How does a binder grip a surface where greasy side chains lie among polar groups and exposed backbone? It has to cover the former while leaving the latter with hydrogen-bond partners or water. That is the problem a nanobody faces on this target, an anti-sigma factor antagonist from Cyanophyceae.

Target: MRIEVMQPIGHLDATSTNYFRQQASDVLDRKPDVLLIDLQHLKQMDSSGLGALIFALRTSKAIGCKFALCSISEYVDFLLEVTSMKTLFEVFENRSHFEHSLKQA

Starting nanobody: QVQLQESGGGLVQAGGSLRLSCTTSGFIGSINLLSWFRQAPGEEREFVGAIDSSDGSTYYADSVKGRFTISRDNAKNTFYLQMNSLKTEDTAVYYCAADKGLVVLVHAYDYWGQGTQVTVSS

Backbone model:
Amino acid sequence: MRIEVMQPIGHLDATSTNYFRQQASDVLDRKPDVLLIDLQHLKQMDSSGLGALIFALRTSKAIGCKFALCSISEYVDFLLEVTSMKTLFEVFENRSHFEHSLKQA
Amino acid sequence: QVQLQESGGGLVQAGGSLRLSCTTSGFIGSINLLSWFRQAPGEEREFVGAIDSSDGSTYYADSVKGRFTISRDNAKNTFYLQMNSLKTEDTAVYYCAADKGLVVLVHAYDYWGQGTQVTVSS
Repeated sequence: MRIEVMQPIGHLDATSTNYFRQQASDVLDRKPDVLLIDLQHLKQMDSSGLGALIFALRTSKAIGCKFALCSISEYVDFLLEVTSMKTLFEVFENRSHFEHSLKQA
Repeated sequence: QVQLQESGGGLVQAGGSLRLSCTTSGFIGSINLLSWFRQAPGEEREFVGAIDSSDGSTYYADSVKGRFTISRDNAKNTFYLQMNSLKTEDTAVYYCAADKGLVVLVHAYDYWGQGTQVTVSS
């Protein structure tokens, strides 16, 4: 099983989402089994950042790659809730919990 | 082109301290993230910590928080990893890396050093 982990740092907004989209696309071109986005070091996100996460989700689904988020802040959790997008993502408390979930599947 | 060179690795007893250096040379104008990674035998390369070159913010993996500190000396084009309270689990080859974006992804880093061995004995 090939697992790729992307960890955006600081902010995921209009100034940084183009780079994130490019990196997600390059990762998924290698057709991993799993893409995990680890958000533990993310302090800020806006609608552009949310769009980048949706892009990564849809691109992962198109190739049969499992997609998950982990380590979301209260702020990111609130954004997912108010945009009605929380149910689109599998969200784990942290990377270790995600990895344990793979062993149970 | 950016070139990175690690130094300062070695053998140290558990509980001890060690400081690694990464000297950067070449054109660094587009580099936004300077990072330390490590790789133990038989394991994948693991993120240790990073410094955002624009504002100096630092970020650490949970396994090293409170024990490791990243700092930078702009005049010497060098950034450091201060490792305190070392554990045998910290034994690995340590790499510095540089990238233009603010995403930790091992395959995405444009520039890597050659690695320096750190061995922590019990």

Numbering is sequential along each chain, with no antibody scheme. The binder's CDR3 runs beside target Q7 and I9 and reaches a helix bearing Y19, Q23 and V27, while CDR1 and CDR2 meet the target's loops. All structures and outcomes here are computed, not measured. Each step is compared with the reference, the best design so far.

## Step 1: V104I

Is the V104I variant worse at binding than the starting design?

Result: No, it is predicted to be better and becomes the reference. Both CDR3 residues share a backbone hydrogen bond with target Q7 and rest against Q7 and I9. Isoleucine's extra carbon may fill that space more fully.

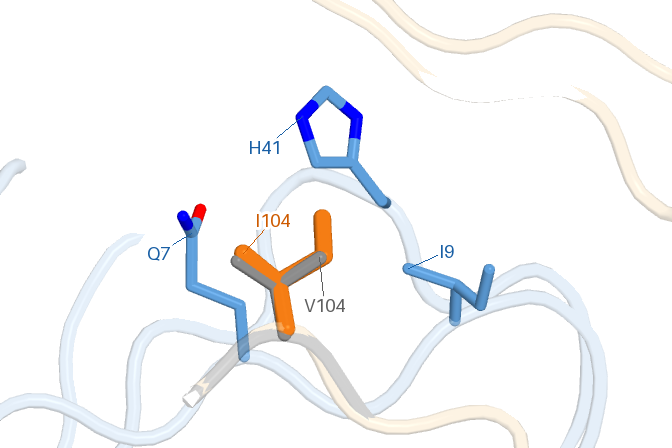
V104I beside target Q7, I9 and H41, with the old side chain gray, the new one orange and target residues blue. Only one of the repeated predictions is pictured each time, with dashes for its possible hydrogen bonds; only those that persist from model to model count as bonds in the text.

## Step 2: L102F

Would L102F make the binder better?

Result: Probably not; predicted binding is worse. This CDR3 position keeps its backbone bond to target I9, but the ring leans on H11 where leucine packed against I9, suggesting a poorer fit.

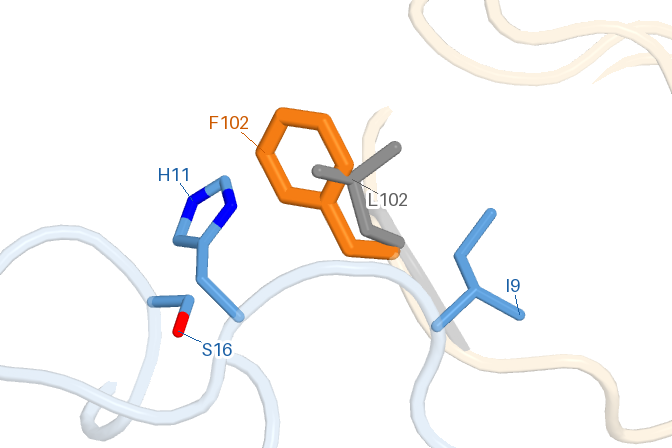
L102F with target I9, H11 and S16.

## Step 3: L33W

Is the L33W variant a weaker or stronger partner for the target?

Result: Far weaker, by prediction. In CDR1, L33 touches target I9. With tryptophan, no reliable binding arrangement emerges, perhaps because the double ring is too bulky.

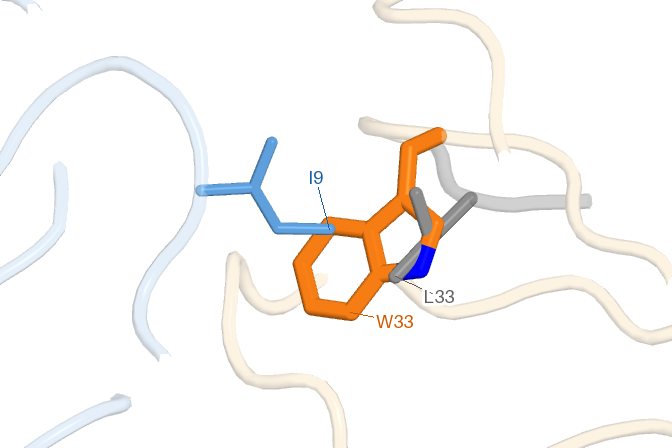
L33W beside target I9.

## Step 4: G101S

What does G101S do to binding?

Result: It greatly weakens modelled binding. This CDR3 glycine only grazes target Y19, whereas serine presses against it and hydrogen-bonds to target Q23. Binder V103 gains other contacts, but both it and D99 lose hold of Y19, apparently a poor trade.

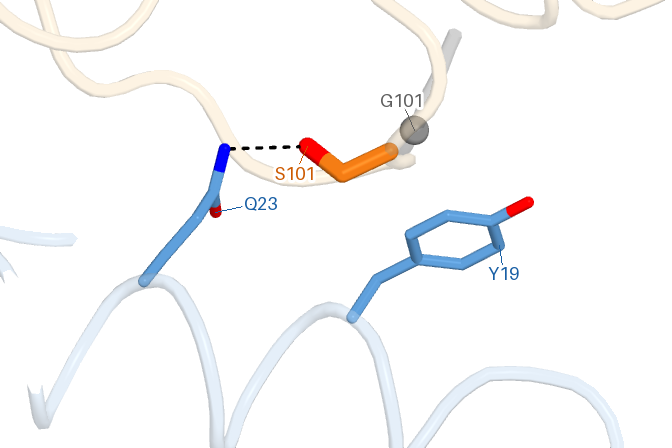
G101S with target Y19 and Q23.

## Step 5: Y59T

What is the net effect of making Y59T in the reference?

Result: A large loss in predicted binding. The CDR2 tyrosine lies against target I9, H41 and K43. Threonine probably cannot span them, and the variant cannot be placed with confidence.

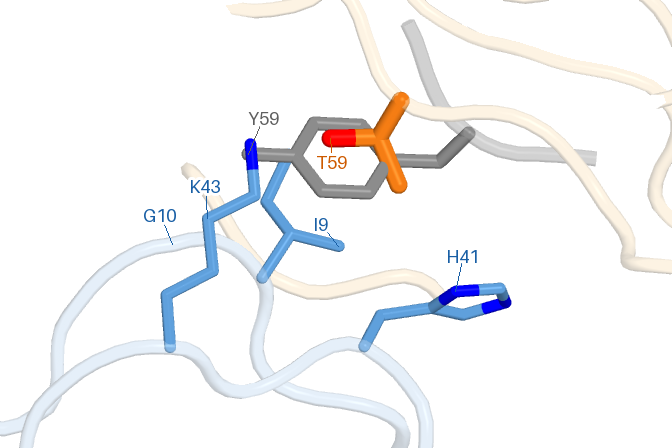
Y59T with target I9, G10, H41 and K43.

## Step 6: Y59S

Say we put Y59S into the binder. Gain, loss, or no real change?

Result: A large computed loss, again without a dependable pose. Serine retains a hydroxyl, so the missing ingredient is likely the ring's reach and broad surface.

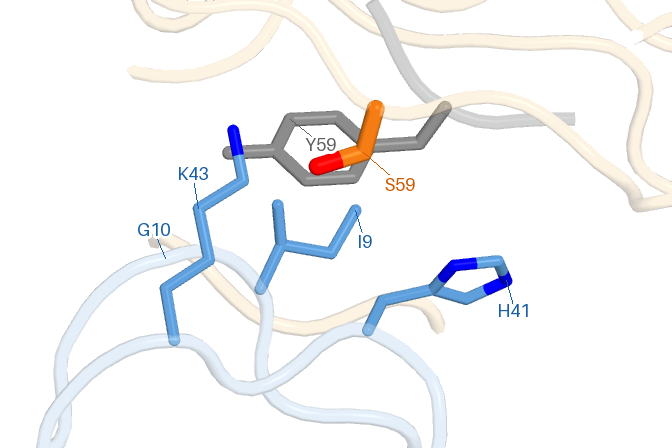
Y59S near target I9, G10, H41 and K43.

## Step 7: Y59D

Is the Y59D variant worse at binding than the reference?

Result: Yes, it is predicted to be far worse. Aspartate could in principle pair with target K43, but no trustworthy complex emerges. Charge seems no substitute for aromatic packing.

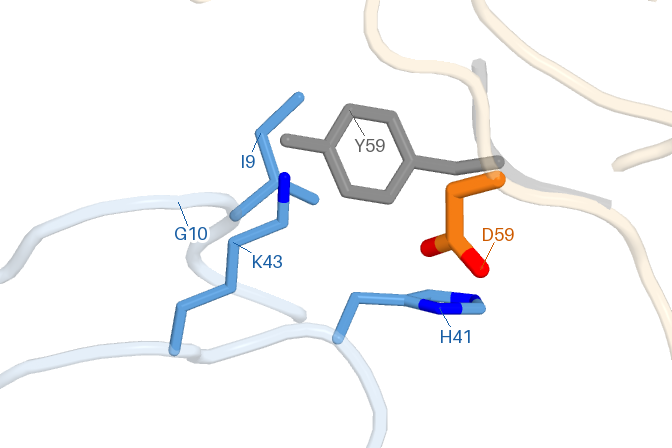
Y59D laid onto the earlier design's pose, with target I9, G10, H41 and K43.

## Step 8: L33I

Would L33I improve the binder?

Result: Probably not; it looks worse in the model. Both isomers touch target I9, so the contacts do not explain the loss. Branching nearer the backbone may fit less well.

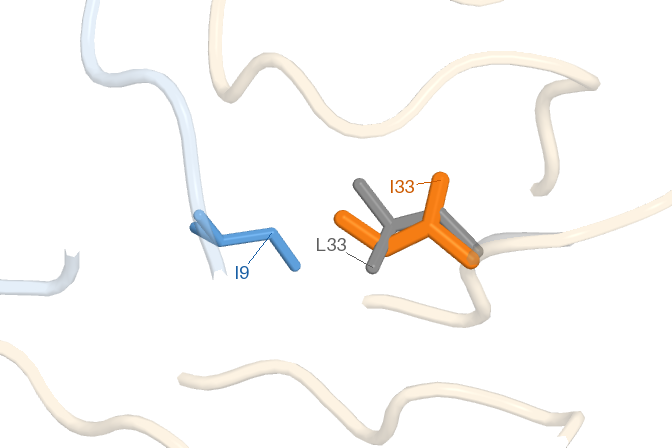
L33I next to target I9.

## Step 9: G101N

Is the G101N variant a weaker or stronger partner?

Result: Much weaker, the prediction suggests. Asparagine contacts target Y19 and Q23, while binder D99, K100 and V103 all lose Y19. As with serine, the added side chain seems to displace its neighbours.

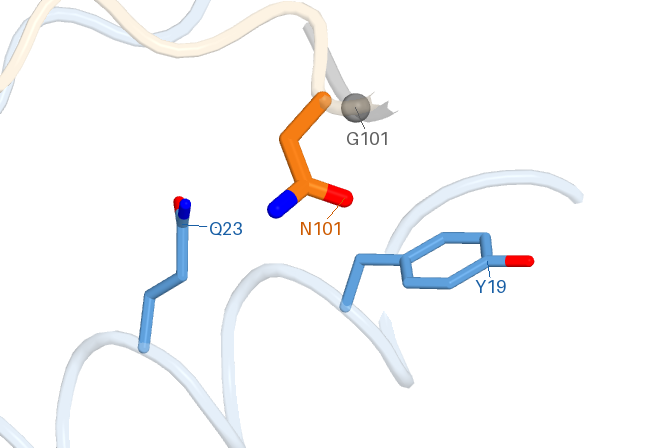
G101N with target Y19 and Q23.

## Step 10: G101P

What does G101P do to binding?

Result: It sharply weakens predicted binding. Proline only brushes target I9 and Y19, yet binder D99 and K100 release Y19, and L102 shifts its packing from target I9 to S16 and Y19. The rigid ring probably reshapes the loop.

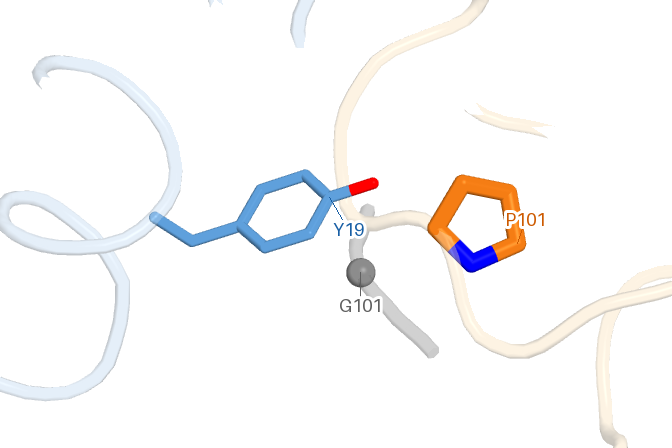
G101P beside target Y19.

## Step 11: D52L

What is the net effect of D52L?

Result: A net gain in computed binding, and the change joins V104I in the reference. The CDR2 aspartate has no steady target contact, while leucine reaches I9, plausibly a better neighbour for that greasy side chain. Binder A108 also gains a backbone hydrogen bond to target Y19.

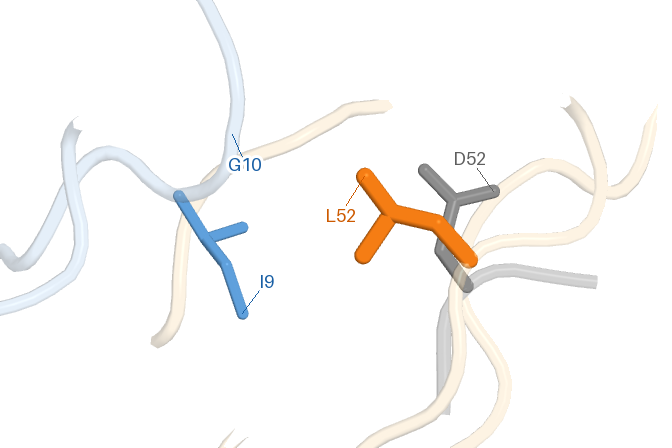
D52L with target I9 and G10.

## Step 12: L33H

Say we introduce L33H. Gain, loss, or no real change?

Result: A large predicted loss. Histidine still touches target I9, but binder Y59 loses I9, and binder V103 and A108 lose their links to target Y19. A flat, polar ring may unsettle packing that suits leucine's shape.

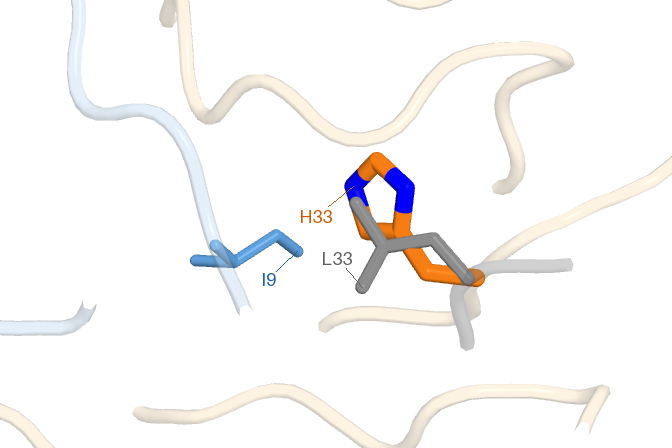
L33H beside target I9.

## Step 13: H107S

Is the H107S variant worse at binding than the reference?

Result: No, it is expected to be better and becomes the new reference. This CDR3 histidine both rests on target R30 and hydrogen-bonds to it. Serine keeps only the bond, while binder I104 gains contact with target H41. The smaller residue may let the loop settle more comfortably.

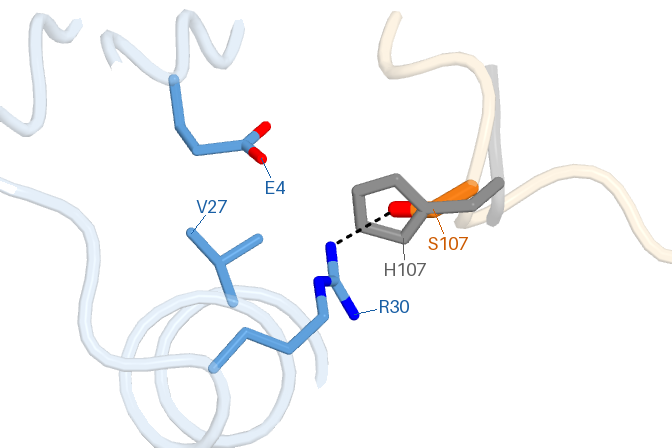
H107S with target E4, V27 and R30.

## Step 14: G101Y

Would G101Y make the binder better?

Result: Probably not; modelled binding looks far worse. The new ring lies against target Y19, but binder D99, K100 and V103 all lose that residue, presumably crowded away.

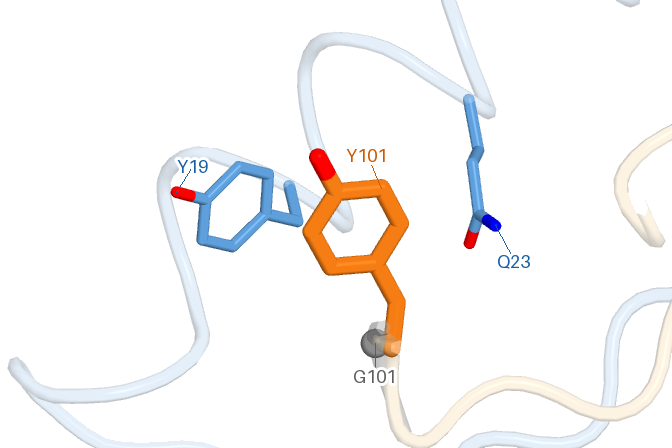
G101Y with target Y19 and Q23.

## Step 15: L105G

Is the L105G variant a weaker or stronger partner?

Result: Far weaker, as computed, with no convincing pose. In CDR3, L105 bridges target M6 on a strand and V27 on the helix. Glycine removes that nonpolar bridge and may also loosen the loop.

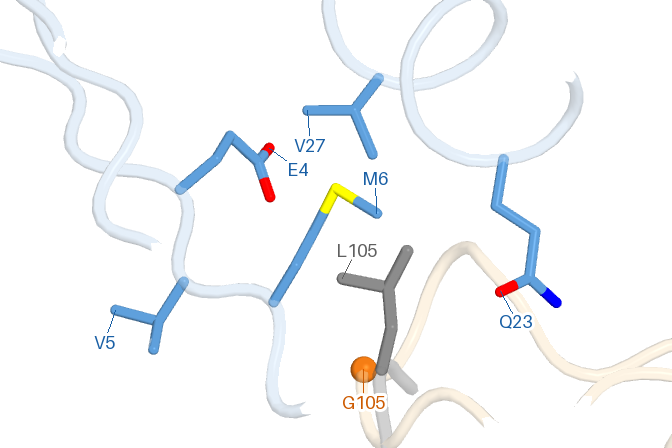
L105G with target E4, V5, M6, Q23 and V27.

## Step 16: I104W

What does I104W do to binding?

Result: It severely weakens predicted binding. Isoleucine fits against target Q7, I9 and H41 while bonding to Q7's backbone. Tryptophan leaves the placement uncertain, probably because it overfills this space.

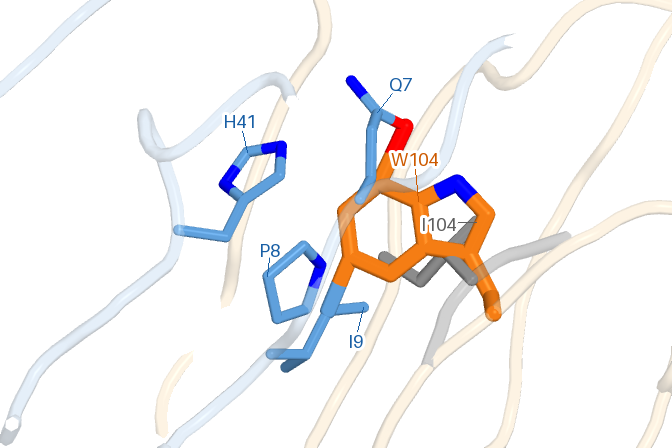
I104W with target Q7, P8, I9 and H41.

## Step 17: V103L

What is the net effect of V103L?

Result: Essentially none is predicted, so the reference keeps valine. In CDR3, V103 touches target M6, Y19 and F20. Leucine adds Q7, P8 and Q23, but binder I104 loses target H41, and these effects may cancel.

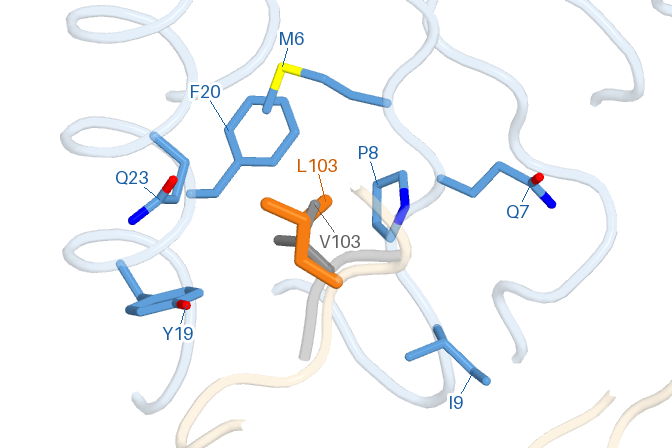
V103L with target M6, Q7, P8, I9, Y19, F20 and Q23.

## What this target wants

The best design carries D52L+V104I+H107S and is predicted to bind far better than the start, with a confidently modelled interface.

Final nanobody: QVQLQESGGGLVQAGGSLRLSCTTSGFIGSINLLSWFRQAPGEEREFVGAILSSDGSTYYADSVKGRFTISRDNAKNTFYLQMNSLKTEDTAVYYCAADKGLVILVSAYDYWGQGTQVTVSS

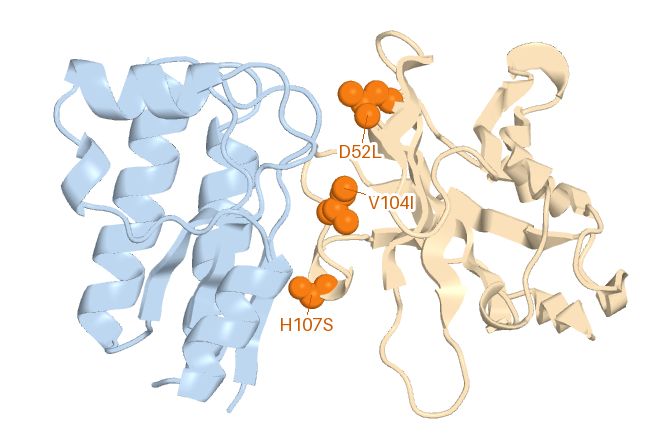
The final complex, with the target pale blue, the binder pale orange and the side chains of D52L+V104I+H107S as orange spheres.

The predictions favor a nonpolar collar around target I9, built from binder L33, L52, Y59, L102 and I104. Shape matters within it. Leucine beats every alternative tried at 33 and 102, and isoleucine beats both valine and tryptophan at 104. Position 59 favors tyrosine, whose ring also reaches target H41 and K43.

Along CDR3, they favor keeping the backbone bonds from L102 and I104 to target I9 and Q7, valine or leucine at 103, and leucine at 105 over target M6 and V27. A small, polar serine at 107 suffices to bond with target R30. Glycine is preferred at 101, apparently because it lets binder D99, K100 and V103 gather around target Y19; every replacement tried costs D99 its hydrogen bond.

The changes to avoid, by these predictions, are rings at binder positions 33, 102 and 104, short polar residues at 59, a side chain at 101, and the loss of one at 105. A new contact deserves to be weighed against the ones it displaces.